The binder covers a surface of an EthD domain-containing protein, from an uncultured Rubrobacteraceae bacterium, where helices bearing charged and hydrophobic side chains meet β-strands. All structures and outcomes here are computed, and none has been measured.

Target: MTKAMFTLYRRTDMSGDQFRDYWQNTHALIAVKMPGLKKYVQNHALATEEGEPPIAGIAEVYFDSVETMQDALSSPEGEAAIADLQNFTDAEKTTTVVVDEVEVV

Starting binder, a nanobody: QVQLVESGGGLVQAGGSLRLSCAASERLGRFMAYGWFRQAPGKEREFVAAISGIGGRTDYADSVKGRFTISRDNNKNTISLQMNSLKPEDTAVYYCAAGLSSYDLRDEEYYDHWGQGTQVTVSS

Modelled complex:
């Protein structure tokens, strides 16, 4: 199964709680509309005693193939999800990799 | 399959400017990274500049930083390279490329699709 992983950075003008709330309750509703999306996982980085971590989280989006993923991300729904990143992330720092997941256990 | 076609190359005097354009046959959101690479005669191809497909993150080779600007236009499906303060050392064939990773924008191994190139010649 094809997966894209997005490394997300919090905007410096938002608290960690504001970032997590927006991602879970606003952005997720936009992102799940992407055509062909099989699974959407939000990995929220845990705050420590030193404060909020540099990487705020990792989003994982699952598709049947690279082509289905490309179709979804370039669709109106995919473009809307990408455009929404600026509302809660430092989008200029976002990185993406496309992977084949191998479950070892 | 995506096709990438470069244009805007030519002959220019040192200190001049050129704007390269790369036309993509598909929407730009289908790829995670777009890059410009260049190859001078007798040298290996080297990284020039890149922009992520998502989020607009950019990276530049040290030799062009502050002089070159990469940009993308999703409506025209184009990636552009504005080249200012050109030097004879910038003389090369410039290639546009697209790939499925924006983790390391400089590494040409992450780029799967390449244009045919456009010649830039900077005379002293």
């Amino acid at each position: 199964m094809t997966k894209a992983m997005f490394t997300l950075y919090r905007r410096t003008d938002m608290s960690g709680d504001q970032f997590r709330d927006y991602w879970q309750n606003t952005h997720a509703l936009i992102a799940v509309k992407m055509p062909g999306l099989k699974k959407y996982v939000q990995n929220h980085a845990l705050a420590t005693e030193e404060g909020e971590p540099p990487i705020a989280g990792i989003a994982e989006v699952y598709f049947d193939s690279v082509e289905t993923m490309q179709d979804a991300l370039s669709s109106p729904e995919g473009e809307a999800a990408i455009a929404d990143l600026q509302n809660f992330t430092d989008a200029e720092k976002t990185t993406t990799v496309v992977v084949d997941e191998v479950e070892v256990v | 399959q995506v096709q990438l076609v470069e244009s805007g190359g030519g002959l220019v005097q040192a200190g001049g400017s050129l704007r390269l354009s790369c036309a993509a046959s598909e929407r730009l959101g289908r790829f995670m990274a777009y890059g410009w690479f260049r190859q001078a005669p007798g040298k290996e191809r080297e990284f020039v500049a890149a922009i992520s497909g998502i989020g607009g993150r950019t990276d530049y080779a040290d030799s062009v930083k502050g002089r070159f600007t990469i940009s993308r236009d999703n409506n025209k499906n184009t990636i552009s390279l504005q080249m200012n303060s050109l030097k004879p050392e910038d003389t090369a064939v410039y290639y546009c490329a697209a790939g499925l990773s924006s983790y390391d924008l400089r590494d040409e191994e992450y780029y799967d699709h390449w244009g045919q190139g456009t010649q830039v010649t900077v005379s002293s």

Numbering is sequential along each chain, not by an antibody scheme. Residues belong to the binder unless marked as the target's. Each candidate is made from the incumbent, the best design so far, and compared with it.

What do G29D in CDR1 and I54P and G55V in CDR2 do?

Result: Predicted affinity is far lower. In the incumbent, G29 grazes the target, I54 rests against target F6 and I82, and G55 hydrogen-bonds backbone to backbone with target E92. The candidate cannot be placed reliably; proline and valine may restrict the shape of CDR2.

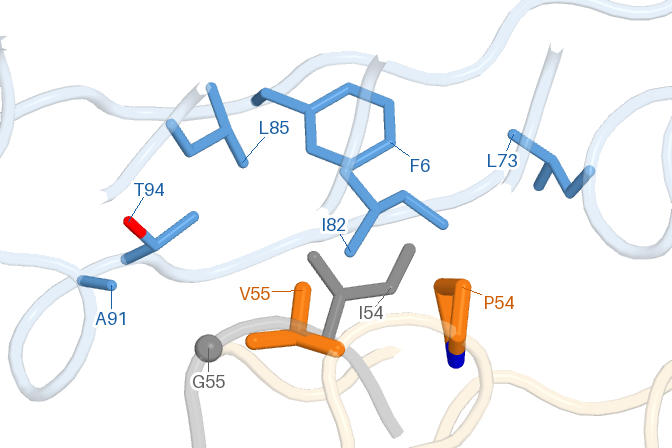
I54P and G55V near target F6, I82 and A91, with old side chains gray, new ones orange and target residues blue. Here and below, any dashes link polar atoms that lie close in one sampled model; only those that persist from model to model count as bonds in the text.

How do I54L and G55F fare with L100Y in CDR3?

Result: They are expected to hurt. Aromatic rings replace the glycine at target E92 and the leucine against target Q70. Crowding is plausible, but the binding geometry is uncertain.

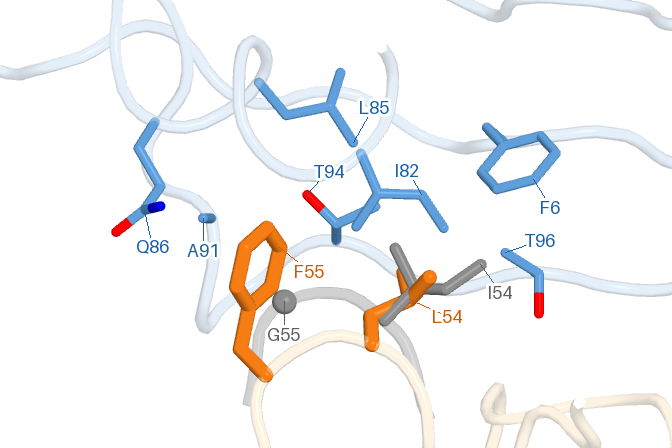
I54L and G55F near target F6, I82 and L85.

What about M32S in CDR1?

Result: It comes out behind in the prediction. Serine touches target T96 as methionine does, while I54 gains target T94 and L100 gains target V66, so the contacts do not explain the loss.

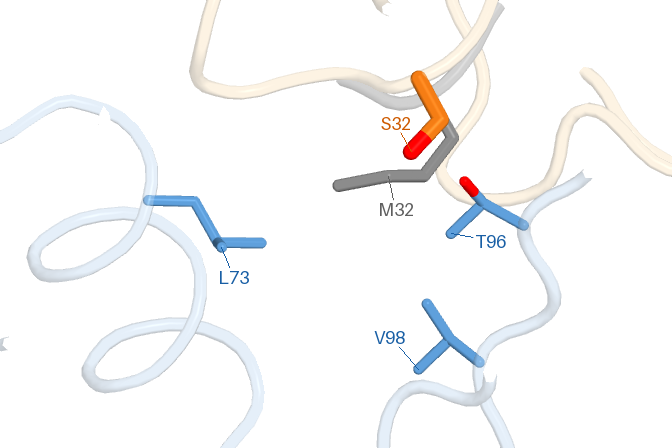
M32S near target L73, T96 and V98.

What happens when CDR3 takes L100G, S101F and Y103F?

Result: The set is predicted to be very harmful. Glycine removes the side chain lying against target Q70, and F101 adds bulk where serine skims target T96 and V97. Either could matter, but no dependable complex emerges.

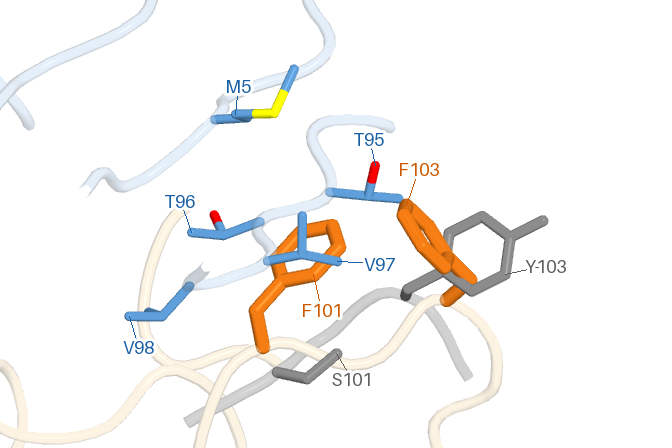
S101F and Y103F, overlaid on the incumbent's pose, near target T95 through V98.

How does the binder respond to R27Y, R30M and I54L?

Result: Predicted affinity is lower. CDR1 loses the salt bridges from R27 to target E79 and from R30 to target D71. Y27 hydrogen-bonds to target D71, M30 meets target L73 and I82, and L54 adds target L85, but these may not make up for charge pairing on an acidic patch.

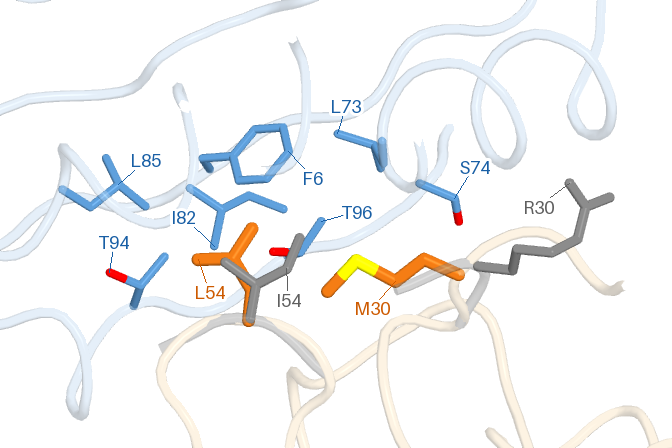
R30M and I54L near target F6, L73 and I82.

What do G29S and M32T bring?

Result: They are expected to help, and both carry forward. Where glycine hardly reaches the target, S29 sits against target S74 and E79 and hydrogen-bonds to the latter, a natural pairing of hydroxyl and carboxylate. T32 keeps the contact with target T96, whose backbone now bonds to S101. Neither substitution is tested alone.

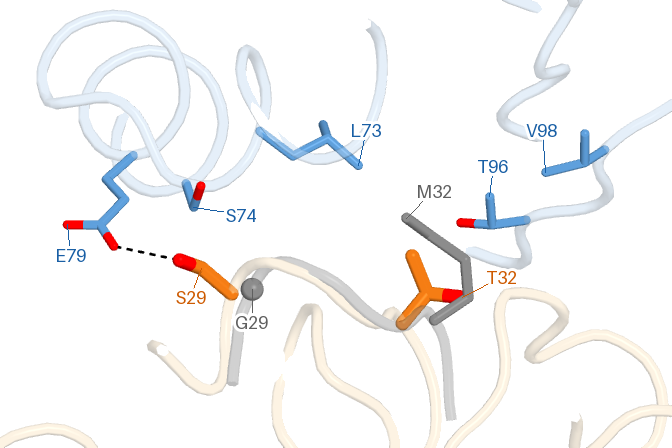
G29S and M32T near target S74, E79 and T96.

What follows from S29I, I54L and S102G?

Result: The candidate falls far behind in the prediction. It gives up the hydroxyls linking S29 to target E79 and S102 to the target T96 backbone, and reshapes the side chain against target F6. Its placement is too uncertain to reveal new contacts.

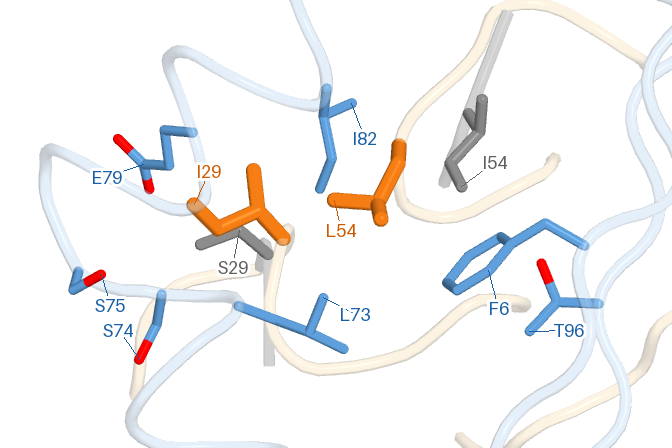
I54L and S29I, overlaid on the incumbent's pose, near target F6, E79 and I82.

How does S102T fare alone?

Result: It is predicted to be beneficial and joins the incumbent. Threonine preserves serine's hydrogen bonds to target T96 and adds packing there, probably through its extra methyl group. I54 meanwhile trades target I82 for target T96.

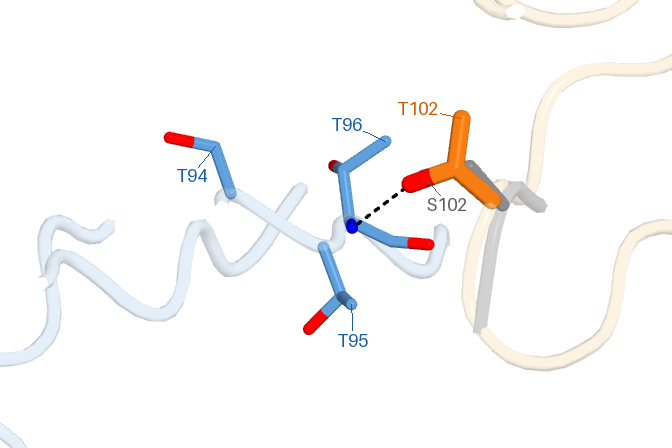
S102T beside target T94, T95 and T96.

What about S29L, I54F and S101N?

Result: They are expected to hurt badly. Leucine cannot reproduce the S29 hydrogen bond to target E79, phenylalanine may be too large beside target F6, and asparagine alters a residue bonded to target T96. Without a trustworthy pose, these remain possibilities.

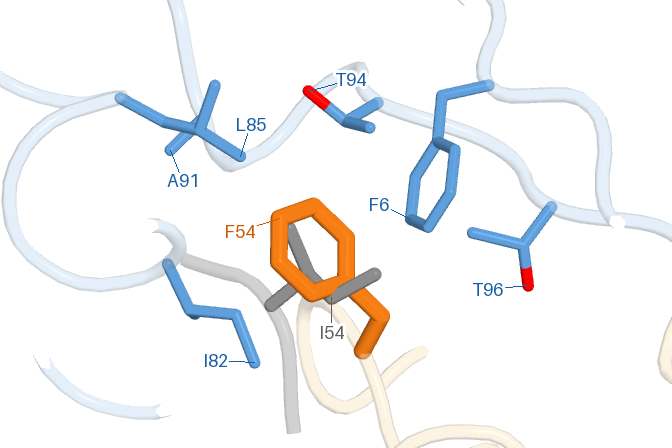
I54F near target F6, I82 and L85.

What do T32M, G53Y and T102S do together?

Result: Predicted affinity is higher, and this candidate becomes the incumbent. Y53 lies against target I82, which glycine only brushes, and I54 shifts from target T96 to target I82 and L85. Positions 32 and 102 return to their starting residues, still contacting target T96. Better cover of the hydrophobic helix face is a likely reason, though G53Y is not isolated.

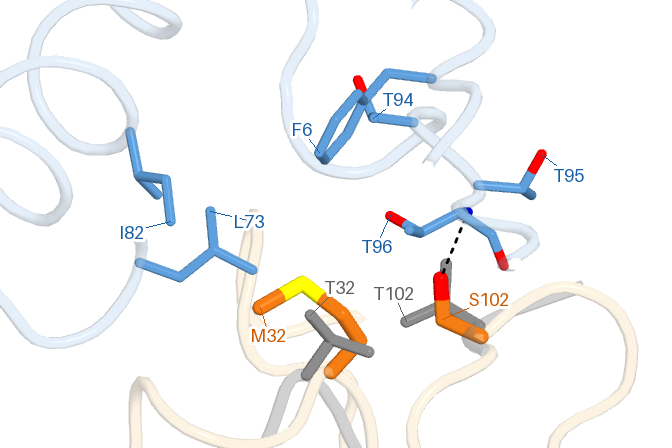
T102S and T32M near target L73, T95 and T96.

How do Y53H, G55N and S101P compare?

Result: They are predicted to be strongly deleterious. N55 bonds to the target T94 backbone, but H53 lets go of target I82, and I54 loses target I82 and L85. Proline, lacking both hydroxyl and amide hydrogen, drops the S101 bond to target T96.

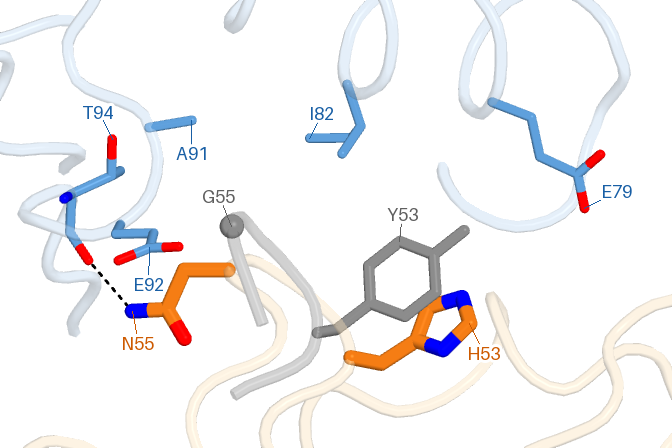
G55N and Y53H near target I82, E92 and T94.

What is the effect of S29L, S102N and Y103F?

Result: Predicted affinity is much lower. L29 still touches target S74 and E79, but without the hydrogen bond. N102 bonds to the backbone of target T94 and T96 yet loses serine's main-chain pairing, while F103 stays peripheral. The lost polar links are plausible causes.

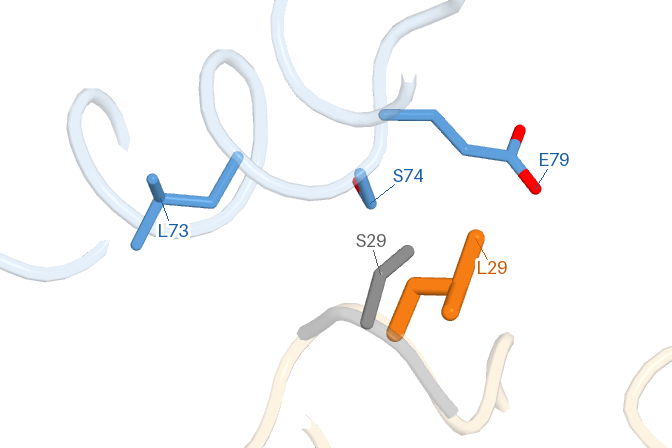
S29L near target L73, S74 and E79.

What changes with S101H and S102G?

Result: The pair is predicted to be neutral, so the incumbent stays. H101 exchanges the bond to target T96 for packing and a backbone bond at target V98. G102 retains main-chain pairing with target T96, which may matter more than the hydroxyl.

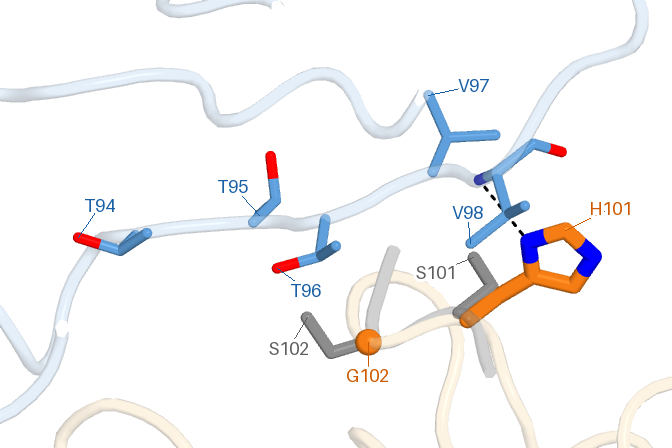
S102G and S101H along target T94 through V98.

What does I54L do by itself?

Result: It is expected to hurt. Leucine keeps target F6, I82 and L85 but loses target T94, whose backbone also loses its bond to R57, and CDR3's hydrogen bonds rearrange. Since the side chains are isomers, isoleucine's branching near the backbone seems to fit better.

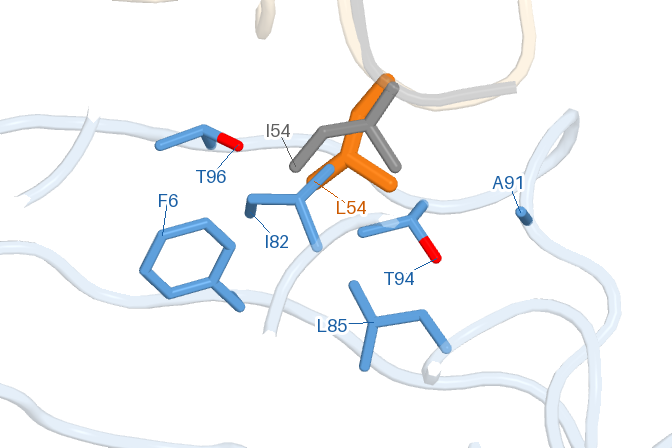
I54L near target F6, L85 and T94.

How about R57S in CDR2?

Result: It is predicted to be harmless, but brings no gain and is not kept. Arginine bonds to the backbone of target E92 and T94, whereas serine scarcely reaches target E92. S101 also loses its bond to target T96, so these links appear dispensable.

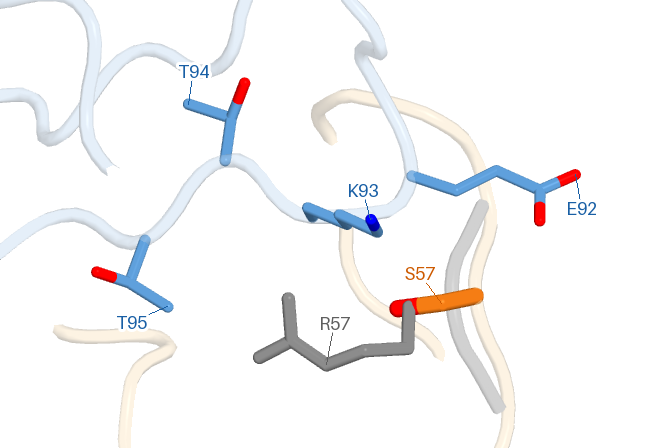
R57S near target E92, K93 and T94.

Where do Y53W, R57L and Y103R leave the design?

Result: It comes out far behind in the prediction. The ring against target I82 grows, the R57 side-chain bonds become impossible, and a charge arrives beside the target strand. No reliable binding mode is found, leaving the cause open.

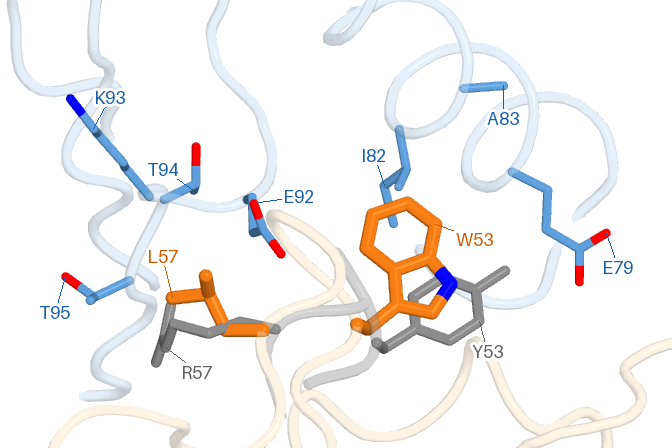
R57L and Y53W, overlaid on the incumbent's pose, near target I82, E92 and T94.

What comes of S29V and L100N?

Result: They are predicted to be very harmful. V29 touches target Q70 instead of target S74 and E79. Polar N100 gives up leucine's packing against target V66, Q70 and V98 and only skims the strand. Both losses may contribute.

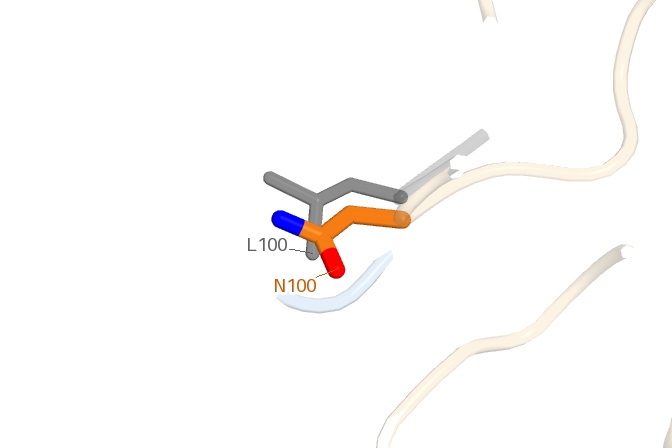
L100N, with the old binder overlaid on the new pose and no target residue close enough to draw.

How do S29G, Y53L and S102D fare?

Result: Predicted affinity is far lower. G29 loses target E79, L53 hardly reaches target I82, and I54 loses that residue too. D102 keeps the hydrogen bonds to target T96, so the trouble may lie mainly on the helices.

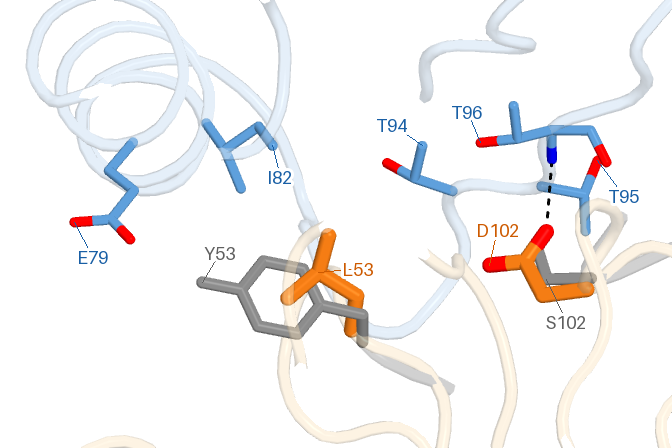
S102D and Y53L near target I82, T95 and T96.

What does F31I in CDR1 do?

Result: It is expected to hurt greatly. F31 only grazes target Q70, and the candidate has no convincing pose, so contacts do not explain this. The ring may support the loop's shape.

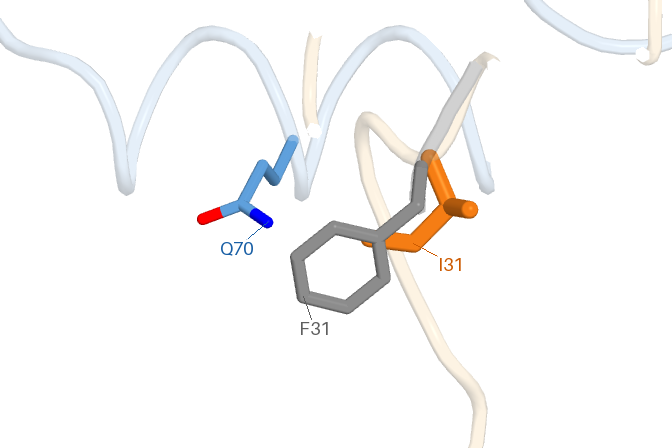
F31I, overlaid on the incumbent's pose, near target Q70.

The best design overall carries G29S and G53Y and comes out far ahead of the start in the prediction, with a confidently modelled interface: QVQLVESGGGLVQAGGSLRLSCAASERLSRFMAYGWFRQAPGKEREFVAAISYIGGRTDYADSVKGRFTISRDNNKNTISLQMNSLKPEDTAVYYCAAGLSSYDLRDEEYYDHWGQGTQVTVSS

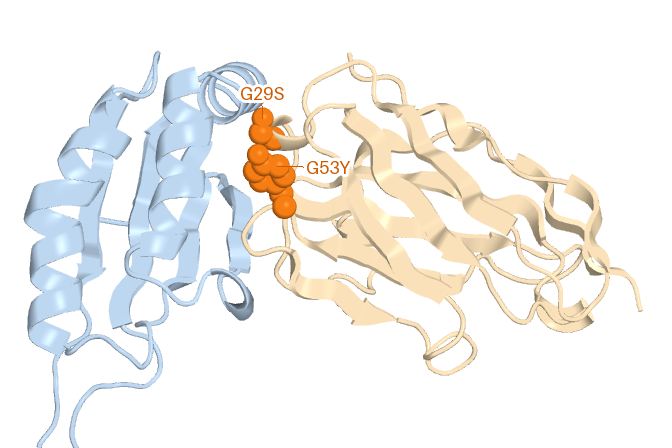
The final complex, target pale blue and binder pale orange, with side chains that differ from the start as orange spheres.

What does this target want from a binder?

At the acidic helical patch, the predictions favor R27 and R30 paired with target E79 and D71, and a small hydrogen-bonding serine at 29. At the hydrophobic patch, they favor tyrosine at 53 against target I82 and isoleucine at 54 against target F6, I82, L85 and T94. In CDR3 they favor leucine at 100 across target V66, Q70 and V98, and a small residue at 102, such as serine or threonine, whose backbone pairs with target T96. Methionine or threonine serves at 32, and position 57 tolerates serine.

The predictions argue directly against F31I, M32S and I54L. On the weaker evidence of combined substitutions, they also disfavor hydrophobic residues at 29, larger residues at 55, and replacing the CDR1 arginines, Y53 or L100.